Shaping an antibody against ribosomal protein bS6

The binder covers a surface made mostly of β-strands, where exposed hydrophobic and aromatic side chains lie among charged ones, together with a neighboring loop. This surface belongs to small ribosomal subunit protein bS6 from an Omnitrophica bacterium. The binder is an antibody Fv with a heavy chain (HC) and a light chain (LC). Every structure and binding effect described here is calculated, and none is measured.

Target sequence: MNNYEAIFIIKSDKEENIEKAINQITKNVTDNKGKVLKTEKWGNKRLAYPIKKHKEGAYIKLNFSLDPLQVVKLDKACKLISGILRALIIKK

Starting antibody: VH: EVQLLESGGGLVQPGGSLRLSCAASGFNFDKQRNMWVRQAPGKGLEWVSSIIPYMAIIFYADTVKGRFTISRDNSKNTLYLQMNSLRAEDTAVYYCARSTGPSWSGPAYWGQGTLVTVSS VL: QSALTQPASVSGSPGQSITISCTGTSSDIGGFDLVSWYQQHPGKAPKLMIYDNSKRPSGVSNRFSGSKSGNTASLTISGLQAEDEADYYCSSQPGFDSLVFGTGTKVTVL

Numbering runs sequentially along each chain, without an antibody scheme. Antibody residues carry an HC or LC label, and unlabeled residues are the target's. At the start, CDR-H2 spans the strands and loop, with HC Met55 among Ile7, Ile9, Arg86, Ala87 and Leu88, while CDR-H3 and CDR-L3 meet at Ile90. Each mutant is built from and compared with the template, the best design so far, which is initially the starting antibody.

The first mutant combines HC Y54S with HC I58F, and computed binding goes down sharply. Both positions are in CDR-H2. In the template, HC Tyr54 rests against Arg86 and hydrogen-bonds to it through its own backbone, while HC Ile58 touches Ala48. Serine removes a broad ring and phenylalanine adds bulk beside the target loop. Either could hurt, but the mutant cannot be placed reliably on the target.

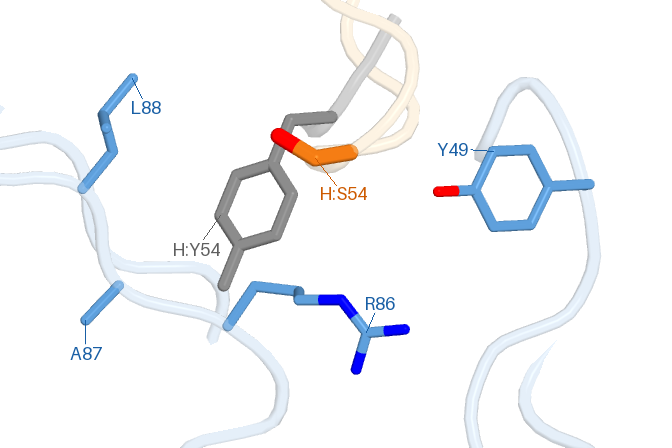
HC Y54S near Tyr49, Arg86, Ala87 and Leu88, with the old side chain gray, the new one orange and target residues blue. Here and below, any dashes link polar atoms that lie close in one sampled model; the description keeps to bonds found in a majority of the models.

HC Y54K with HC S103D is strongly disfavored by the calculation. Lysine puts a positive charge where the ring lay against Arg86, so repulsion is plausible. HC Ser103 in CDR-H3 only grazes Lys91. An aspartate might attract that lysine, but no dependable model of the complex is available to check this.

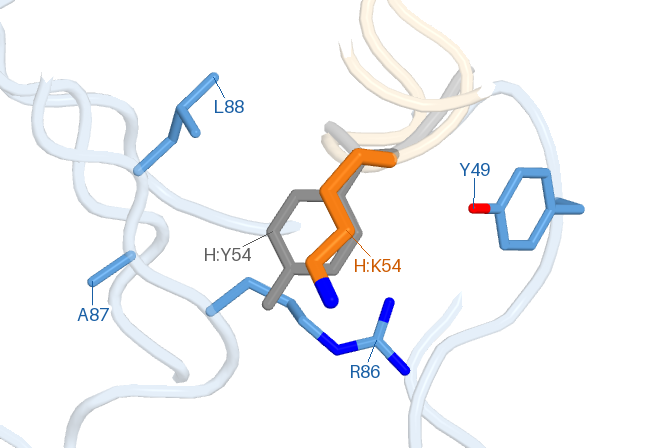
HC Y54K beside target Tyr49, Arg86, Ala87 and Leu88.

With HC I52V and HC Y54G, computed binding drops steeply. Valine shortens a CDR-H2 side chain that just reaches Leu88. Glycine removes the ring covering Arg86 and may also loosen the loop. The new contacts are unknown because the binding geometry is uncertain.

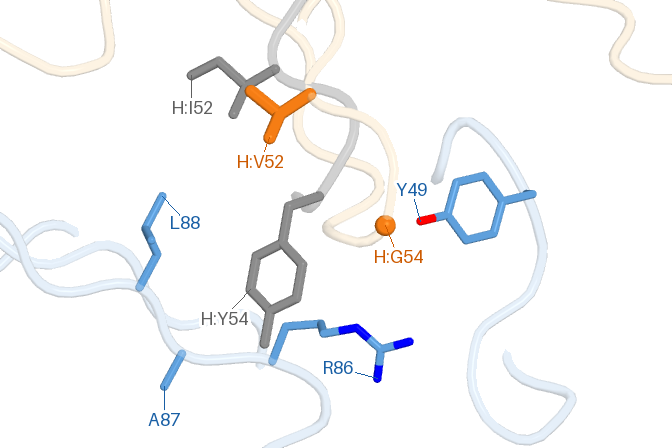
HC I52V and HC Y54G with target Tyr49, Arg86, Ala87 and Leu88.

HC W104L with LC G95R leaves computed binding about level, and the template stays. In CDR-H3, leucine keeps the tryptophan's contact with Ile90 and also reaches Ile7, while LC Phe96 loses Ile90. Neither residue at LC position 95, in CDR-L3, engages the target consistently. Hydrophobic contact seems to be redistributed with little net effect.

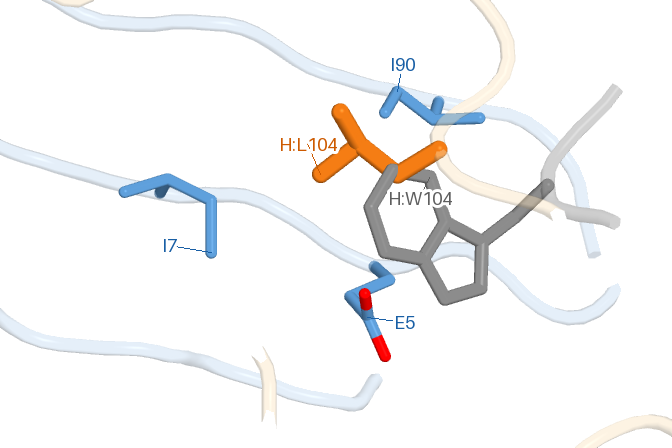
HC W104L near target Glu5, Ile7 and Ile90, with the old binder superposed on the new pose.

Pairing HC A56Y with HC I57W sends computed binding far down. HC Ala56 makes a backbone-to-backbone hydrogen bond with Ala48 and nestles against Ala48 and Tyr49, while HC Ile57 leans on Tyr59. Backbones this close may leave little room for large rings, although the mutant gives no trustworthy pose in which to look for crowding.

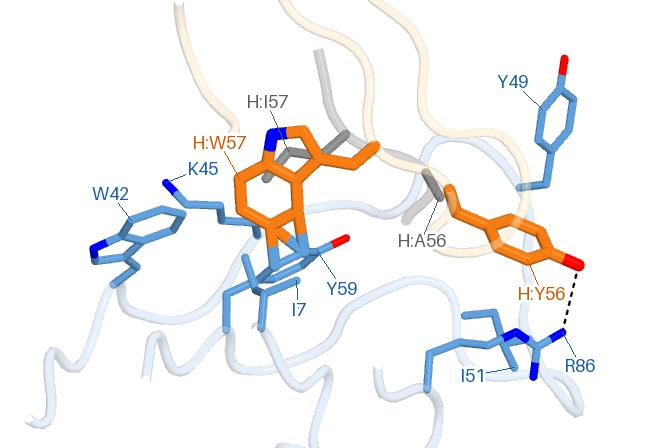
HC A56Y and HC I57W among target residues including Trp42, Tyr49, Ile51 and Tyr59.

The combination of HC Y54R and LC F32Q is heavily disfavored by the calculation. Arginine retains the packing and backbone hydrogen bond with Arg86 and adds a backbone bond to Tyr49, but it brings positive charges together. In CDR-L1, LC Gln32 brushes Lys92 where phenylalanine had no lasting contact, and HC Trp104 gains Leu88. Charge repulsion or loss of the aromatic ring may outweigh these additions.

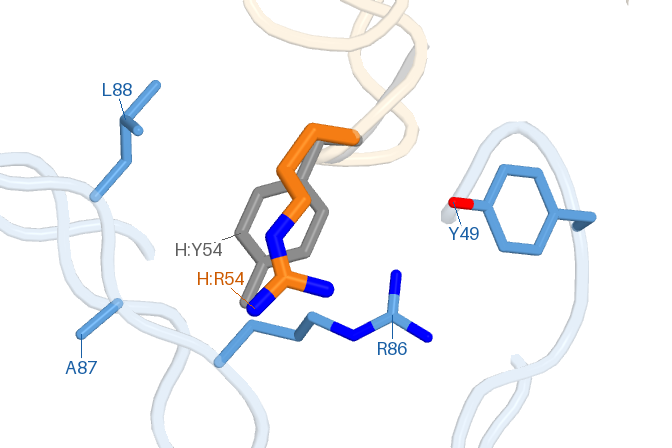
HC Y54R next to target Tyr49, Arg86, Ala87 and Leu88.

For HC Y54L with HC M55E, computed binding falls a long way, and no reliable pose emerges. Leucine cannot offer Arg86 a flat ring. Glutamate brings a charge to the position that lay among Ile7, Ile9 and Leu88, where shedding its water would probably be costly. The two effects cannot be separated here.

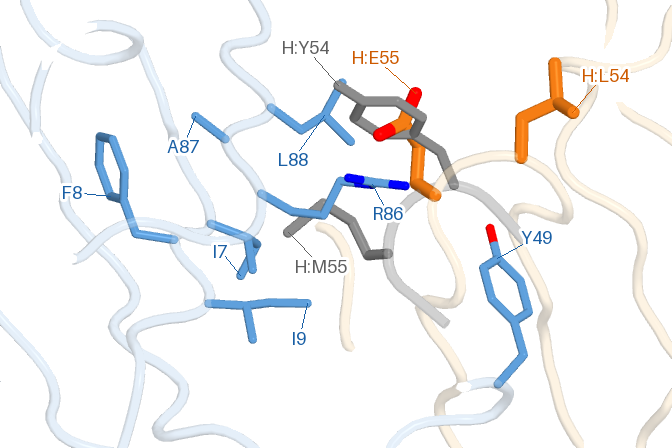
HC Y54L and HC M55E with target residues including Ile7, Ile9, Arg86 and Leu88.

HC A56S together with LC L34F lowers computed binding. Serine preserves the backbone pairing with Ala48, adds hydrogen bonds to the Ala48 and Tyr49 backbones, and bonds through its own backbone to Tyr59. Its packing moves to Leu47 and Ile51. In CDR-L1, phenylalanine only skims Lys92, against which LC Leu34 sat. The new hydrogen bonds may fail to repay that loss or the burial of a hydroxyl.

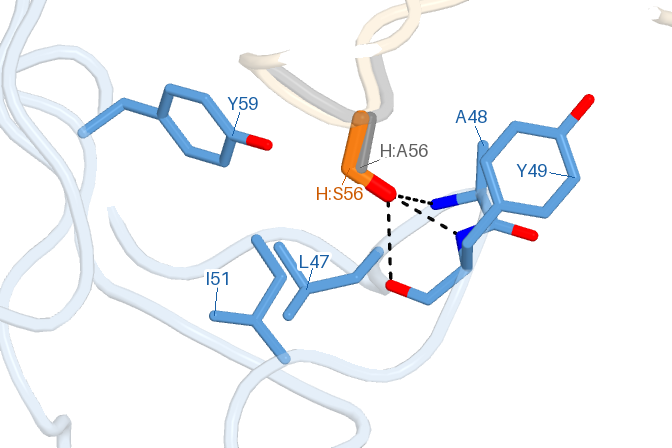
HC A56S beside target Leu47, Ala48, Tyr49, Ile51 and Tyr59.

LC P94L with LC F96L, both in CDR-L3, is neither favored nor disfavored by the calculation and is not kept. LC position 94 has no stable contact before or after. LC Leu96 holds Ile7 and exchanges Ile90 for Trp42 as the binder shifts, and LC Leu34 leaves Lys92. An aliphatic side chain appears able to stand in for the ring here.

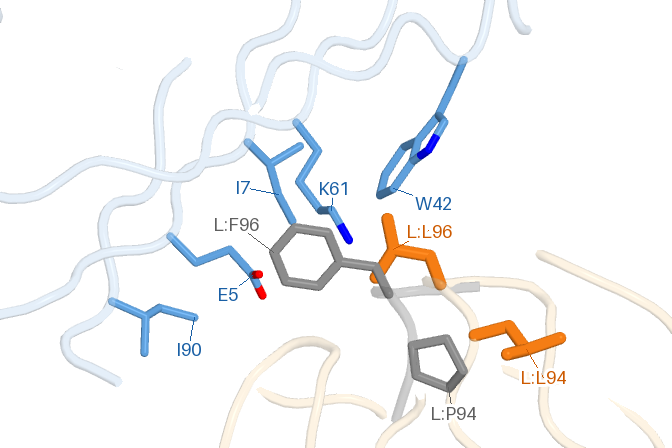
LC P94L and LC F96L with target Glu5, Ile7, Trp42, Lys61 and Ile90.

When HC I52S accompanies HC F59K, computed binding goes down. Serine gives up the light touch on Leu88, and lysine loses the aromatic packing between CDR-H2 and Trp42. The binder moves, so that HC Tyr54 bonds to the Ala87 backbone, HC Ala56 meets Leu47 and HC Pro102 meets Ile90. These gains apparently fall short, since HC Met55 also loses Arg86, LC Leu34 loses Lys92 and LC Phe96 loses Ile7.

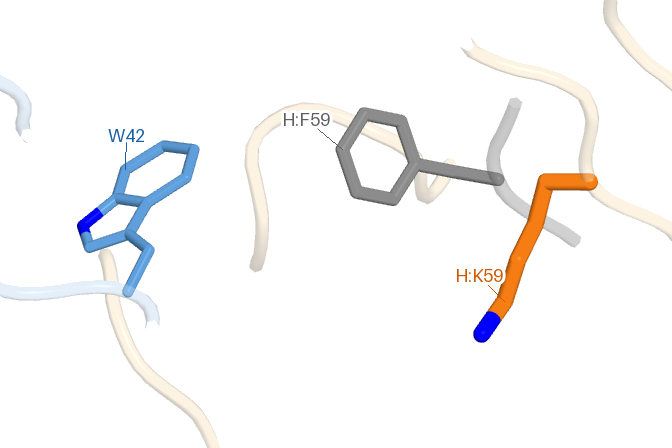
HC F59K and target Trp42.

HC Y54K with LC D52L produces a large fall in computed binding. LC Asp52, in CDR-L2, has no persistent partner in the template, whereas HC Lys54 again replaces the ring beside Arg86 with a like charge. Suspicion falls on the HC substitution, but it is not tested alone and the mutant's placement is unresolved.

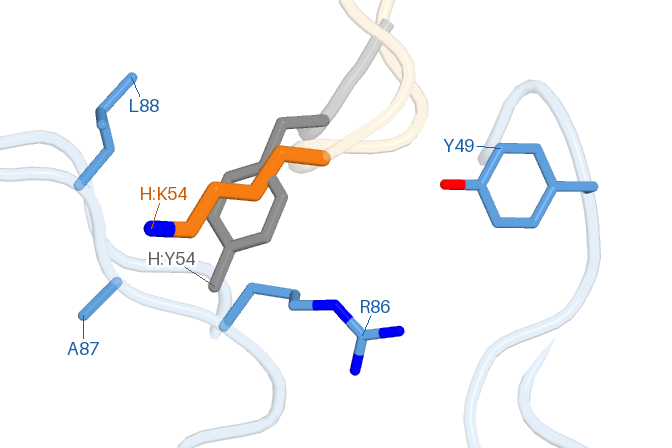
HC Y54K with target Tyr49, Arg86, Ala87 and Leu88.

The mutant carrying HC I52R and LC G95L is strongly disfavored by the calculation. HC Ile52 lies at the edge of Leu88, and a long, charged arginine probably suits that nonpolar neighborhood poorly. LC Gly95 makes no regular contact, though leucine could alter its loop. Without a credible pose, both ideas remain conjecture.

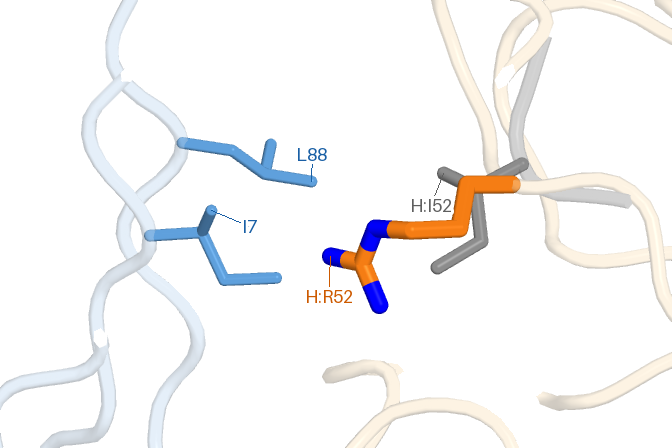
HC I52R near target Ile7 and Leu88, with the mutant superposed on the template's pose.

With HC A56N and LC F96L, computed binding declines. Asparagine touches Leu47, Ala48 and Tyr49, but a side-chain hydrogen bond replaces the backbone pairing with Ala48. HC Ile58 loses Ala48 and HC Lys31 loses Leu88, although HC Ile57 gains Ile7. LC Leu96 keeps Ile7 and Ile90 and adds a backbone bond to Glu5. Since that leucine was tolerated earlier, a disturbed CDR-H2 is the likelier cause.

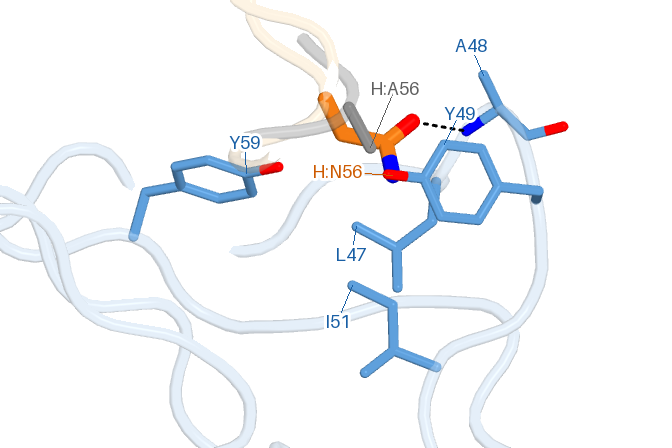
HC A56N beside target Leu47, Ala48, Tyr49, Ile51 and Tyr59.

HC I52F with LC F32R is disfavored by the calculation. Phenylalanine presses more fully against Leu88. Arginine, at a previously unengaged position, forms a salt bridge with Glu5 but also approaches positive Lys92. The binder shifts, HC Ala56 gains Leu47 and LC Leu34 loses Lys92. The repulsion and displacement may cost more than the new contacts supply.

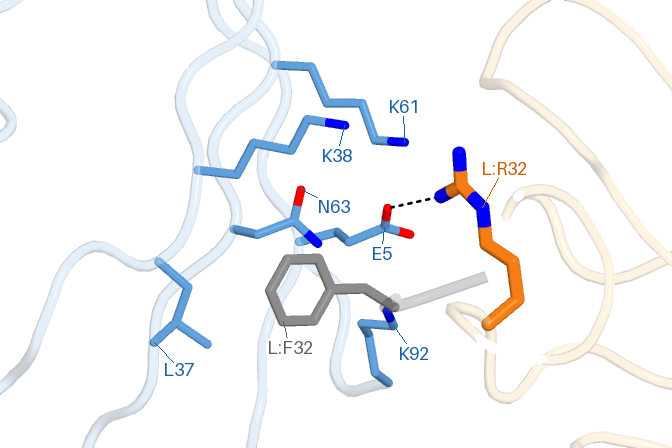
LC F32R among target residues including Glu5, Lys61 and Lys92.

With LC D33E and LC D97E, computed binding goes up, and this mutant becomes the template. Each substitution lengthens an acidic side chain by one methylene. In CDR-L3, LC Asp97 only grazed Trp42, whereas glutamate lies against the ring and forms a salt bridge with Lys61, despite nearby Glu40. In CDR-L1, LC Glu33 comes just within reach of Lys92, and HC Trp104 gains Leu88. The extra reach at LC position 97 is a plausible explanation, though neither substitution is isolated.

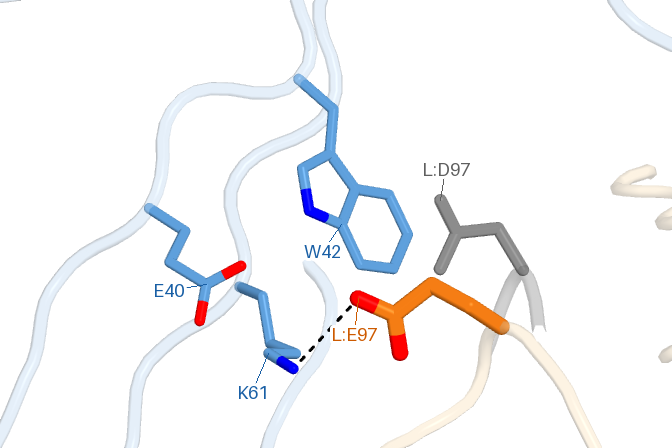
LC D97E with target Glu40, Trp42 and Lys61.

Adding HC I52R and LC E97F to this template drives computed binding sharply down. Arginine again introduces charge near Leu88. Phenylalanine might suit Trp42, but it cannot preserve the glutamate's salt bridge with Lys61. The modelled complex is too uncertain to reveal what either new residue does.

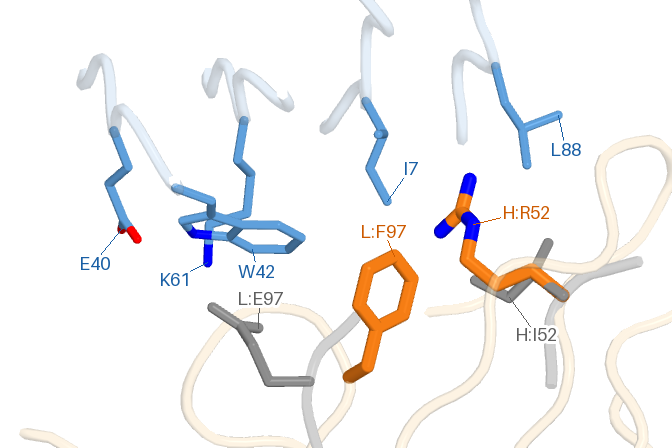
HC I52R and LC E97F near target Ile7, Glu40, Trp42, Lys61 and Leu88, with the mutant superposed on the template's pose.

HC W104F with LC F96I is favored by the calculation, and both substitutions are kept. HC Phe104 lacks the tryptophan's hold on Leu88 and Ile90. LC Ile96 retains Ile7, Ile90 and the backbone bond to Glu5, but gives up the packing against Glu5, Ala6 and Lys61 that phenylalanine has in this template. Elsewhere, LC Asp52 gains a salt bridge with Lys91, and LC Glu97 nears the like-charged Glu5. Smaller side chains may let the interface settle, but the contacts alone do not explain the gain.

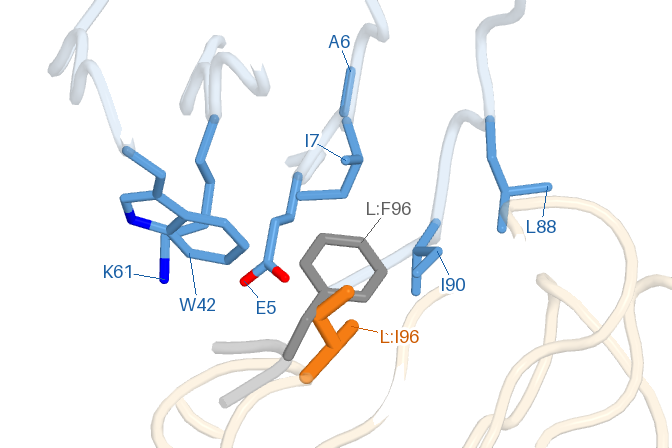
LC F96I among target residues including Glu5, Ile7, Lys61 and Ile90.

The best design overall therefore carries HC W104F, LC D33E, LC F96I and LC D97E. Its computed binding is far above that of the starting antibody, and its interface is predicted with confidence.

Final antibody: VH: EVQLLESGGGLVQPGGSLRLSCAASGFNFDKQRNMWVRQAPGKGLEWVSSIIPYMAIIFYADTVKGRFTISRDNSKNTLYLQMNSLRAEDTAVYYCARSTGPSFSGPAYWGQGTLVTVSS VL: QSALTQPASVSGSPGQSITISCTGTSSDIGGFELVSWYQQHPGKAPKLMIYDNSKRPSGVSNRFSGSKSGNTASLTISGLQAEDEADYYCSSQPGIESLVFGTGTKVTVL

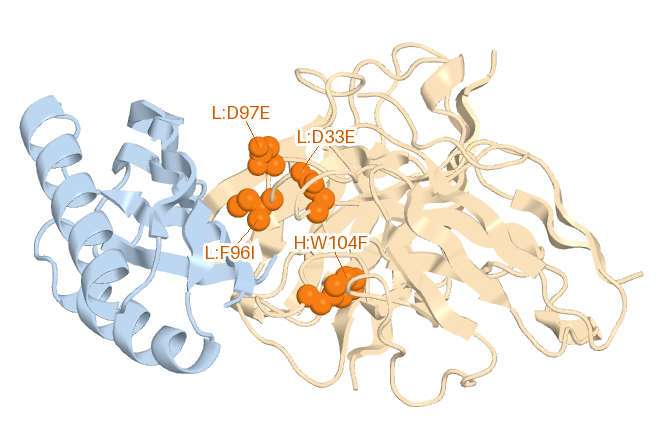
The whole final complex, with the target pale blue, the binder pale orange and side chains that differ from the start as orange spheres.

The predictions favor an intact CDR-H2 at the heart of this interface: aromatic HC Tyr54 against Arg86, nonpolar HC Met55 among Ile7, Ile9 and Leu88, and small HC Ala56 pairing its backbone with Ala48. Hydrophobic HC Ile52, HC Ile57, HC Ile58 and HC Phe59 cover Leu88, Tyr59, Ala48 and Trp42. Every mutant that alters this loop has lower computed binding, although paired substitutions leave individual contributions uncertain.

Around that core, the predictions favor a hydrophobic residue such as LC Ile96 over Ile7 and Ile90, and acids that reach target lysines, with LC Glu97 at Lys61 and LC Asp52 at Lys91. HC position 104 accepts hydrophobic residues smaller than tryptophan. The calculations argue against removing the rings of HC Tyr54 or HC Phe59, enlarging HC Ala56, placing charge at HC positions 52 or 55, and adding positive side chains beside Arg86 or Lys92.